User: A lone tryptophan sits on a loop at the binding site of this target, a HigA-family addiction module antidote protein. The design facing it is a 72-residue minibinder.

Target: MKRVVYPDRIQYRWTETDQVAKLAFPAHPGEIIRDEVLPAFGLSIVEVADALNVARPGFNNMLNGKRALTHEMALKIEAAFGVSAEMLTVAQNEYDLARARSRAREITAGIRKRAPFAA

Starting binder: SEEVKKTIVKQAAKLIEIPIQLASTKIKLILEEGAKGGSPEETIRKVEEVIEAAGERIMQIIEQAIKELKEA

Predicted structure:
């Protein structure tokens, strides 16, 4: 990771929006960063992608939940904003598993429960 | 459903951590700026604004969680 950069602009209040994402399904960590982290500092997607030395299209896809947050990206976000990399990577895992569970019947078709202790 | 209610609580608790962590980062930056010079009164005022804003966001998240729990 090249230079660790704090934002040069500090927004001392969150925006006036009171919108909070639906909580009934685990949120993708990119959406958390887009909706909770970036607005708190008043930074655009372009400004952050440039500061983190990442490609804008891939970063935008991650923020919109179209690409997984990697461990490398989690560390970059932690270095820039102080948001726990562990929390972000756990969020990605929970999102992925929740999505997989919506397809559980397809994924587990033909799998038979076994008695592993029968000798 | 009880499974949905458990998810709402877990996700709300996780999301609340974000404004807390961001407030910590902002306060560190404010204190570092204040250490270079300037009035202690302005430094305290900036910190108070950060704490107030974080609290407002936490309450918005809690209100959303309560709304969803009633609907679940």
């Amino acid at each position: 990771m090249k230079r660790v950069v704090y934002p040069d602009r500090i927004q001392y209040r969150w925006t006036e929006t009171d919108q909070v994402a639906k909580l009934a399904f685990p949120a993708h960590p990119g959406e958390i960063i887009r909706d909770e982290v970036l607005p708190a500092f008043g930074l655009s997607i372009v400004e952050v992608a440039d500061a983190l030395n990442v490609a804008r299209p891939g970063f935008n896809n991650m923020l919109n939940g179209k690409r997984a947050l990697t461990h490398e990206m989690a560390l970059k976000i932690e270095a820039a904003f102080g948001v726990s990399a562990e929390m972000l990577t756990v969020a990605q895992n929970e999102y992925d598993l929740a999505r997989a569970r919506s397809r559980a019947r397809e994924i587990t078709a033909g799998i038979r429960k076994r008695a592993p202790f029968a000798a | 459903s009880e499974e949905v209610k458990k998810t709402i609580v877990k996700q709300a608790a996780k999301l609340i951590e974000i404004p807390i962590q961001l407030a910590s980062t902002k306060i560190k930056l404010i204190l570092e700026e204040g250490a270079k010079g300037g009035s202690p009164e302005e430094t305290i005022r900036k910190v108070e604004e950060v704490i107030e804003a974080a609290g407002e966001r936490i309450m918005q998240i809690i209100e959303q969680a309560i709304k969803e729990l009633k609907e679940a």

How do they fit together?

Model: Every structure and binding effect here is computed rather than measured. Binder helix 1 lies along a nonpolar stretch that includes target Ile32, Val37, Phe41, Val83 and Met87. Helix 2 follows the target loop bearing Trp14, and both helices meet target Leu23. Each round mutates the parent sequence, meaning the best design so far.

User: Binder Lys14, in helix 1, touches target Met87 and Ala91 and forms a salt bridge with Glu94. Tell me plainly whether K14F helps or harms binding.

Model: Neither, really, in the prediction. Phenylalanine keeps both nonpolar contacts and reaches target Ile32, which may offset the lost salt bridge. Lysine stays.

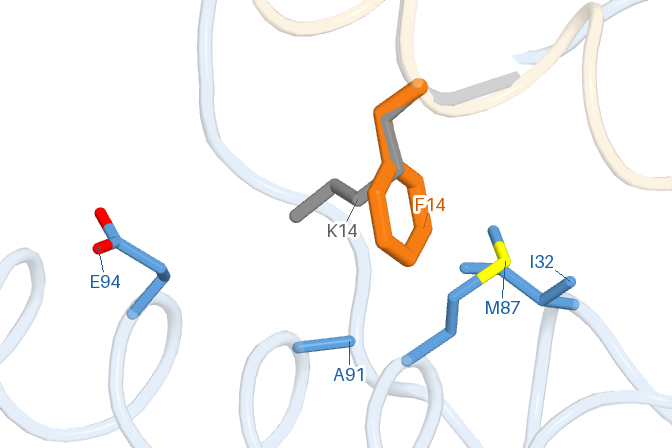
K14F beside target Ile32, Met87, Ala91 and Glu94, with the old side chain gray, the new one orange and target residues blue. The close-ups each come from a single predicted structure, whose polar contacts are dashed; the text goes by what most predictions agree on, which may be fewer bonds.

User: Binder Lys26, in helix 1, lies against target Ile10, Ala40 and Phe41 and hydrogen-bonds to the target backbone at Gln11 and Ala40. Suppose K26L were introduced. What would happen?

Model: Predicted binding would weaken greatly. The variant has no reliable placement on the target, so its contacts are unknown. Leucine's side chain cannot donate hydrogen bonds to backbone carbonyls, so a polar anchor is probably lost. The mutation is dropped.

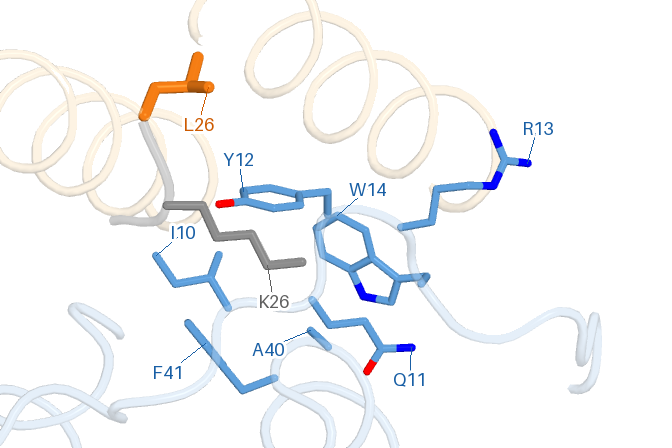
K26L laid onto the earlier design's pose, near target Ile10, Gln11, Ala40 and Phe41.

User: In helix 1, binder Val4 grazes target Ala24, while binder Leu22 nestles among target Val37, Phe41 and Val83. Is V4S/L22I likely to be harmful?

Model: No, it is predicted to be beneficial, and it becomes the parent sequence. The serine makes no lasting contact, while the isoleucine meets target Val37, Ala40 and Phe41. Its branching may suit that nonpolar patch, but neither mutation can be credited alone.

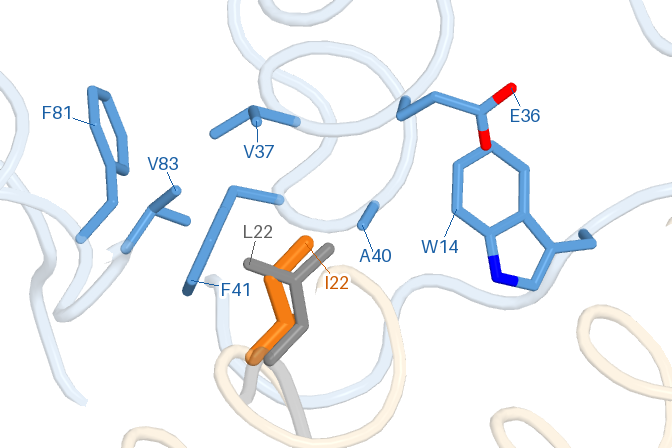
L22I among target Val37, Ala40, Phe41 and Val83.

User: Binder Ile8, in helix 1, rests on target Leu23 and Ala24. Does I8K bind less or more avidly than the parent sequence?

Model: Far less avidly, by the prediction. Lysine reaches the same residues, but other contacts disappear, including binder Thr7 with target Ala24. A charge is probably costly against this greasy spot, so isoleucine remains.

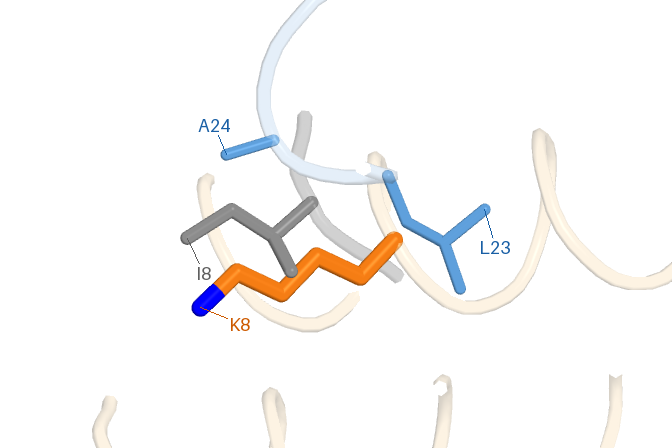
I8K next to target Leu23 and Ala24.

User: The binder's own Gln11, in helix 1, touches target Leu23 and Pro26 and hydrogen-bonds to Glu94. Does Q11V help or harm?

Model: It harms predicted binding and is discarded. Valine retains only target Leu23, and new contacts with target Tyr12 elsewhere do not compensate. It may be too short to span the space glutamine fills, and it is less suited to a helix.

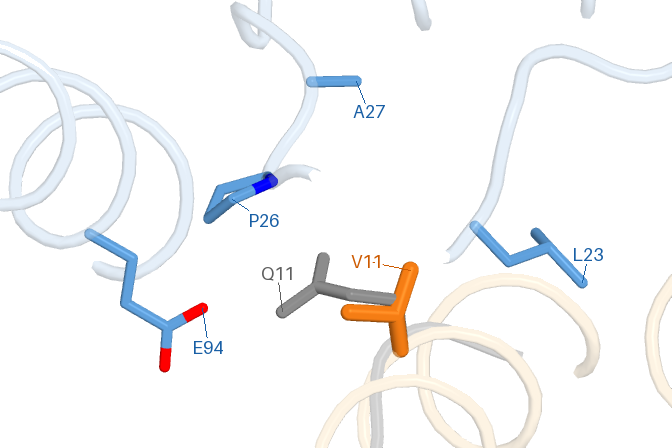
Q11V with target Leu23, Pro26, Ala27 and Glu94.

User: Binder Pro19, within helix 1, has no consistent target contact. Suppose this round introduces P19H. What happens?

Model: Predicted binding improves greatly, and P19H joins the parent sequence. Histidine settles against target Trp14 and Glu36, hydrogen-bonding to the latter, while binder Lys14 and Glu17 pick up target Met87. A polar ring plausibly suits an aromatic neighbor beside an acid. Removing proline may also steady the helix, and this round cannot separate the two effects.

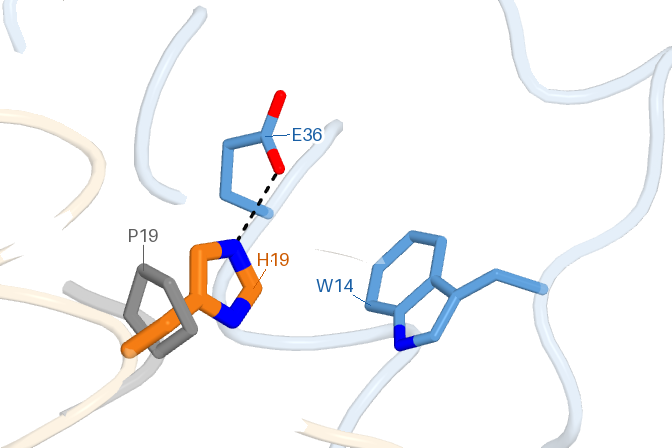
P19H beside target Trp14 and Glu36.

User: Binder Glu68, in helix 2, contacts target Lys22 and Leu23 and hydrogen-bonds to the backbone of Leu23 and Ala24. Is E68R likely to be harmful?

Model: Yes, the prediction is weaker binding, so glutamate stays. Arginine trades those contacts for a backbone hydrogen bond at target Ala21, and binder His19 loses target Trp14. A long, positive side chain near target Lys22 may displace the loop.

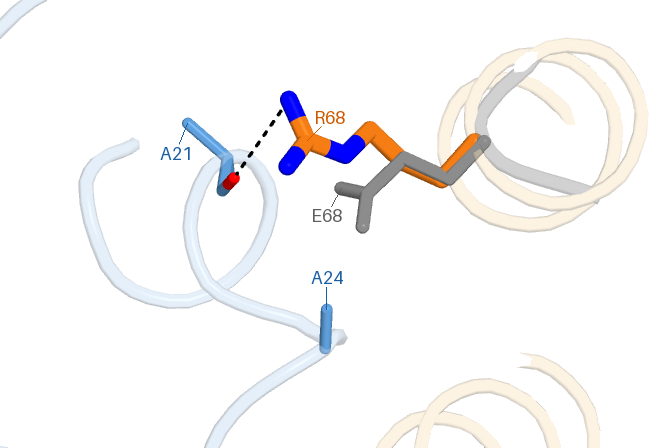
E68R near target Ala21 and Ala24, with the old binder laid onto the new pose.

User: Binder Glu56, in helix 2, forms a salt bridge with target Arg13. Does E56A bind less or more avidly?

Model: About equally avidly, as modelled. Alanine makes no steady contact, suggesting that the bridge adds little, perhaps because binder Glu52 also pairs with that arginine. The parent sequence stands.

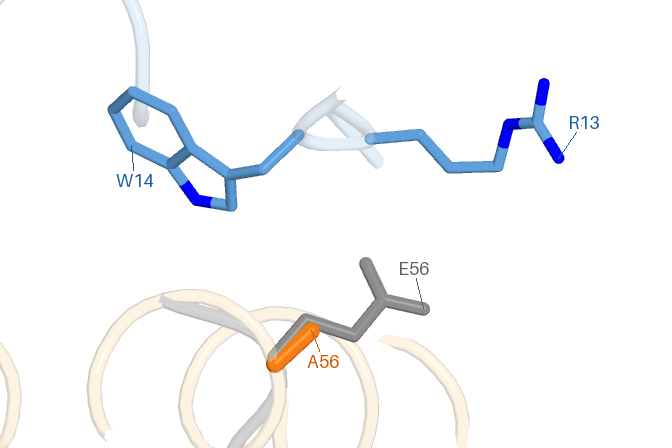
E56A with target Arg13 and Trp14.

User: Binder Glu17, in helix 1, touches target Met87, and binder Val50, in helix 2, brushes target Gln11. Tell me plainly whether E17W/V50T helps or harms.

Model: Neither, according to the prediction, so neither mutation is kept. Tryptophan meets the same methionine, and threonine hydrogen-bonds to target Gln11. The large ring finds no additional partner, and the new bond may merely replace one with water.

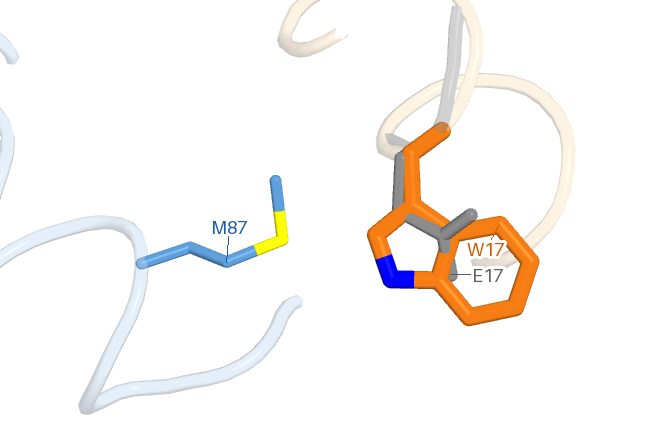
E17W beside target Met87.

User: Back to binder Glu68, which holds the target loop from Lys22 to Ala24. What would happen with E68S?

Model: Probably little change in computed binding. Serine gives up glutamate's contacts but hydrogen-bonds to the backbone of target Lys22. Negative charge therefore seems dispensable here, which points to bulk or positive charge as arginine's problem. Glutamate is retained.

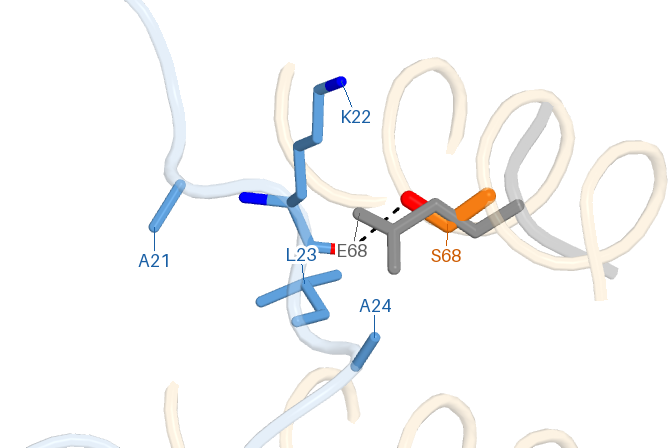
E68S along target Ala21, Lys22, Leu23 and Ala24.

User: In the current parent sequence, binder Lys14 touches target Met87 and Ala91 and pairs with Glu94. Is K14M likely to be harmful?

Model: No, it is predicted to be neutral, and lysine stays. Methionine lies against target Ile32 and Met87, with no salt bridge. As with phenylalanine, nonpolar contact seems a fair exchange for the charge pair.

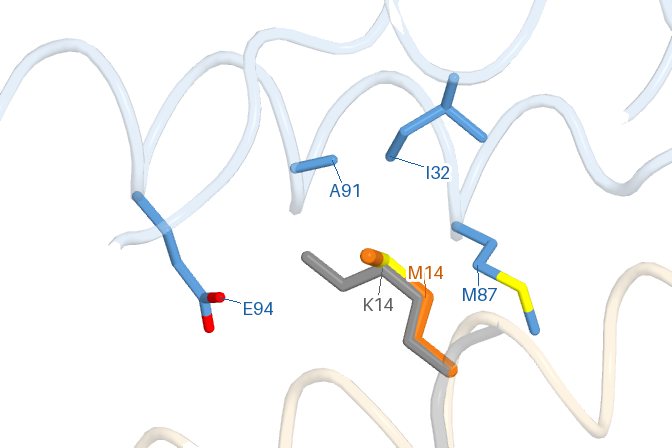
K14M among target Ile32, Met87, Ala91 and Glu94.

User: Binder Glu52, in helix 2, makes the other salt bridge to target Arg13. Does E52A bind less or more avidly?

Model: The prediction has it about level, so it is not adopted. Alanine loses the contact, while binder Glu56 gains a hydrogen bond to the backbone of target Trp14. Either glutamate appears expendable alone, which says nothing about removing both.

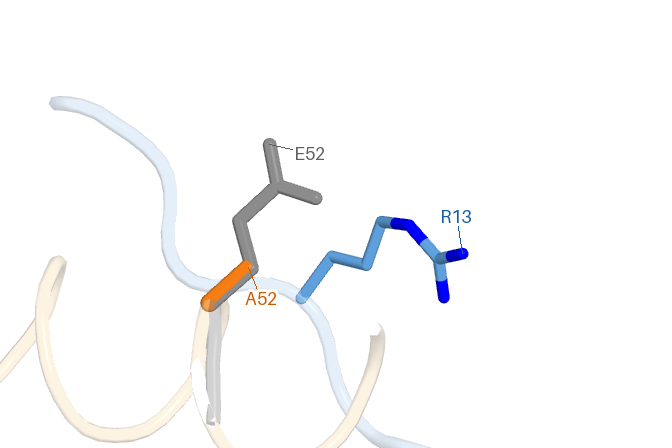
E52A next to target Arg13.

User: Binder Ala65, in helix 2, only just reaches target Leu23. Does A65P help or harm?

Model: It harms predicted binding severely and is rejected. Proline touches that leucine more fully, but both helices lose contacts elsewhere. Lacking the backbone hydrogen a helix needs, proline probably distorts helix 2 and shifts the wider interface.

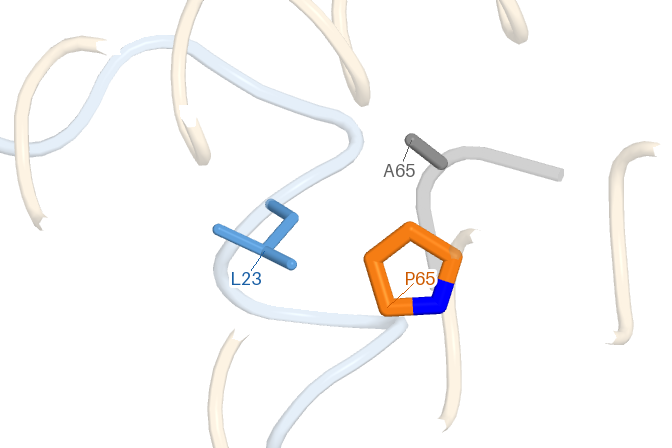
A65P beside target Leu23.

User: Binder Val50 still makes only glancing contact with target Gln11. Suppose V50Q were introduced. What then?

Model: Little change in binding is expected. Glutamine hydrogen-bonds to the backbone of target Ile10, but binder Glu49 and Ala53 lose touch with target Gln11. Gains and losses along this loop may cancel, and valine remains.

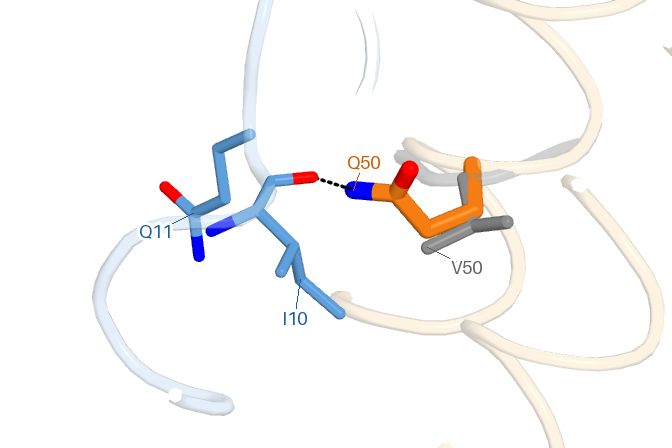
V50Q with target Ile10 and Gln11.

User: Binder Ile22 sits against target Val37, Ala40 and Phe41. Is I22V likely to be harmful?

Model: No, the modelled effect is neutral. The shorter valine loses target Ala40 but keeps Val37 and Phe41, which may be the more important partners. Isoleucine stays in the parent sequence.

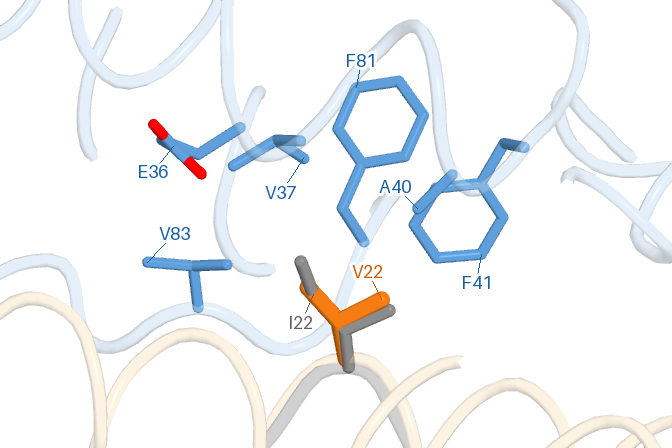
I22V among target Val37, Ala40, Phe41 and Val83.

User: Binder Ser4 and Leu29, both in helix 1, lack stable target contacts in the parent sequence. Does S4T/L29M bind less or more avidly?

Model: About equally avidly, by the prediction. Threonine skims target Ala24 and methionine skims target Ala80, probably too lightly to matter. Neither is carried forward.

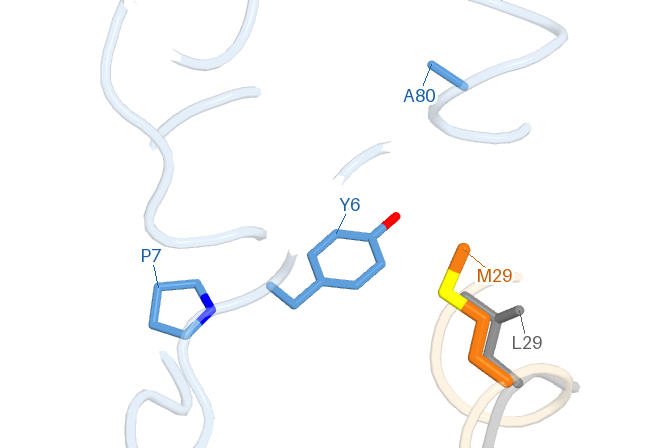
L29M near target Tyr6, Pro7 and Ala80.

User: Binder Ile18, in helix 1, touches target Val83 and Met87. Binder Arg57, in helix 2, lies on target Trp14, hydrogen-bonds to the Asp18 backbone and forms a salt bridge with Glu36. Does I18V/R57Q help or harm?

Model: It harms predicted binding, so the parent sequence stands. Valine keeps both partners and adds target Ile32, whereas glutamine scarcely reaches target Glu36, and binder His19 loses target Trp14. Losing arginine's network is the likelier cause, though this round does not isolate it.

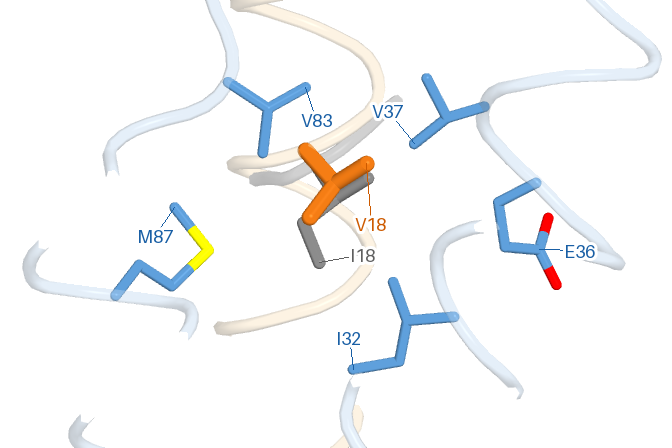
I18V with target Ile32, Val83 and Met87.

User: Which design comes out best overall?

Model: The one carrying V4S/P19H/L22I, which is predicted to bind far better than the start and has a confidently modelled interface.

Final binder: SEESKKTIVKQAAKLIEIHIQIASTKIKLILEEGAKGGSPEETIRKVEEVIEAAGERIMQIIEQAIKELKEA

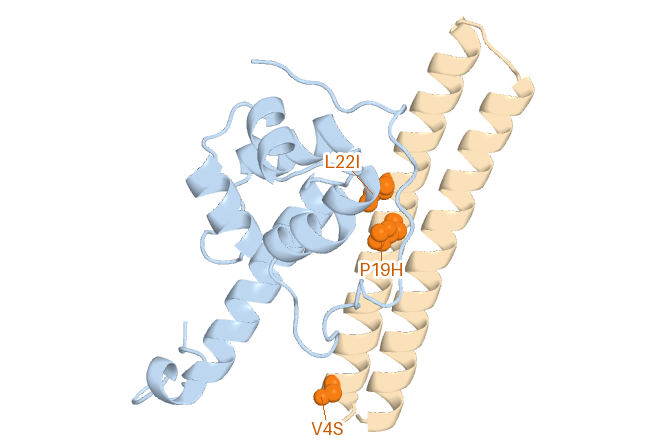
The final complex, with the target pale blue, the binder pale orange and side chains that differ from the start as orange spheres.

User: What does this target want from a binder?

Model: The predictions favor histidine at binder position 19 and probably arginine at 57, both engaging target Trp14 and Glu36. They favor nonpolar side chains at binder position 8, against target Leu23 and Ala24, and at binder position 22, where isoleucine or valine covers target Val37 and Phe41. Longer polar residues are preferred at two other binder positions: lysine at 26, which bonds to the target backbone, and glutamine at 11, which reaches target Pro26.

There is latitude at binder positions 14, 17, 29 and 50, and at 52 or 56 singly, where contacts change with little predicted effect. On the binder, the changes to avoid are lysine at 8, valine at 11, leucine at 26, arginine at 68, where glutamate or serine serves, and proline within the helices.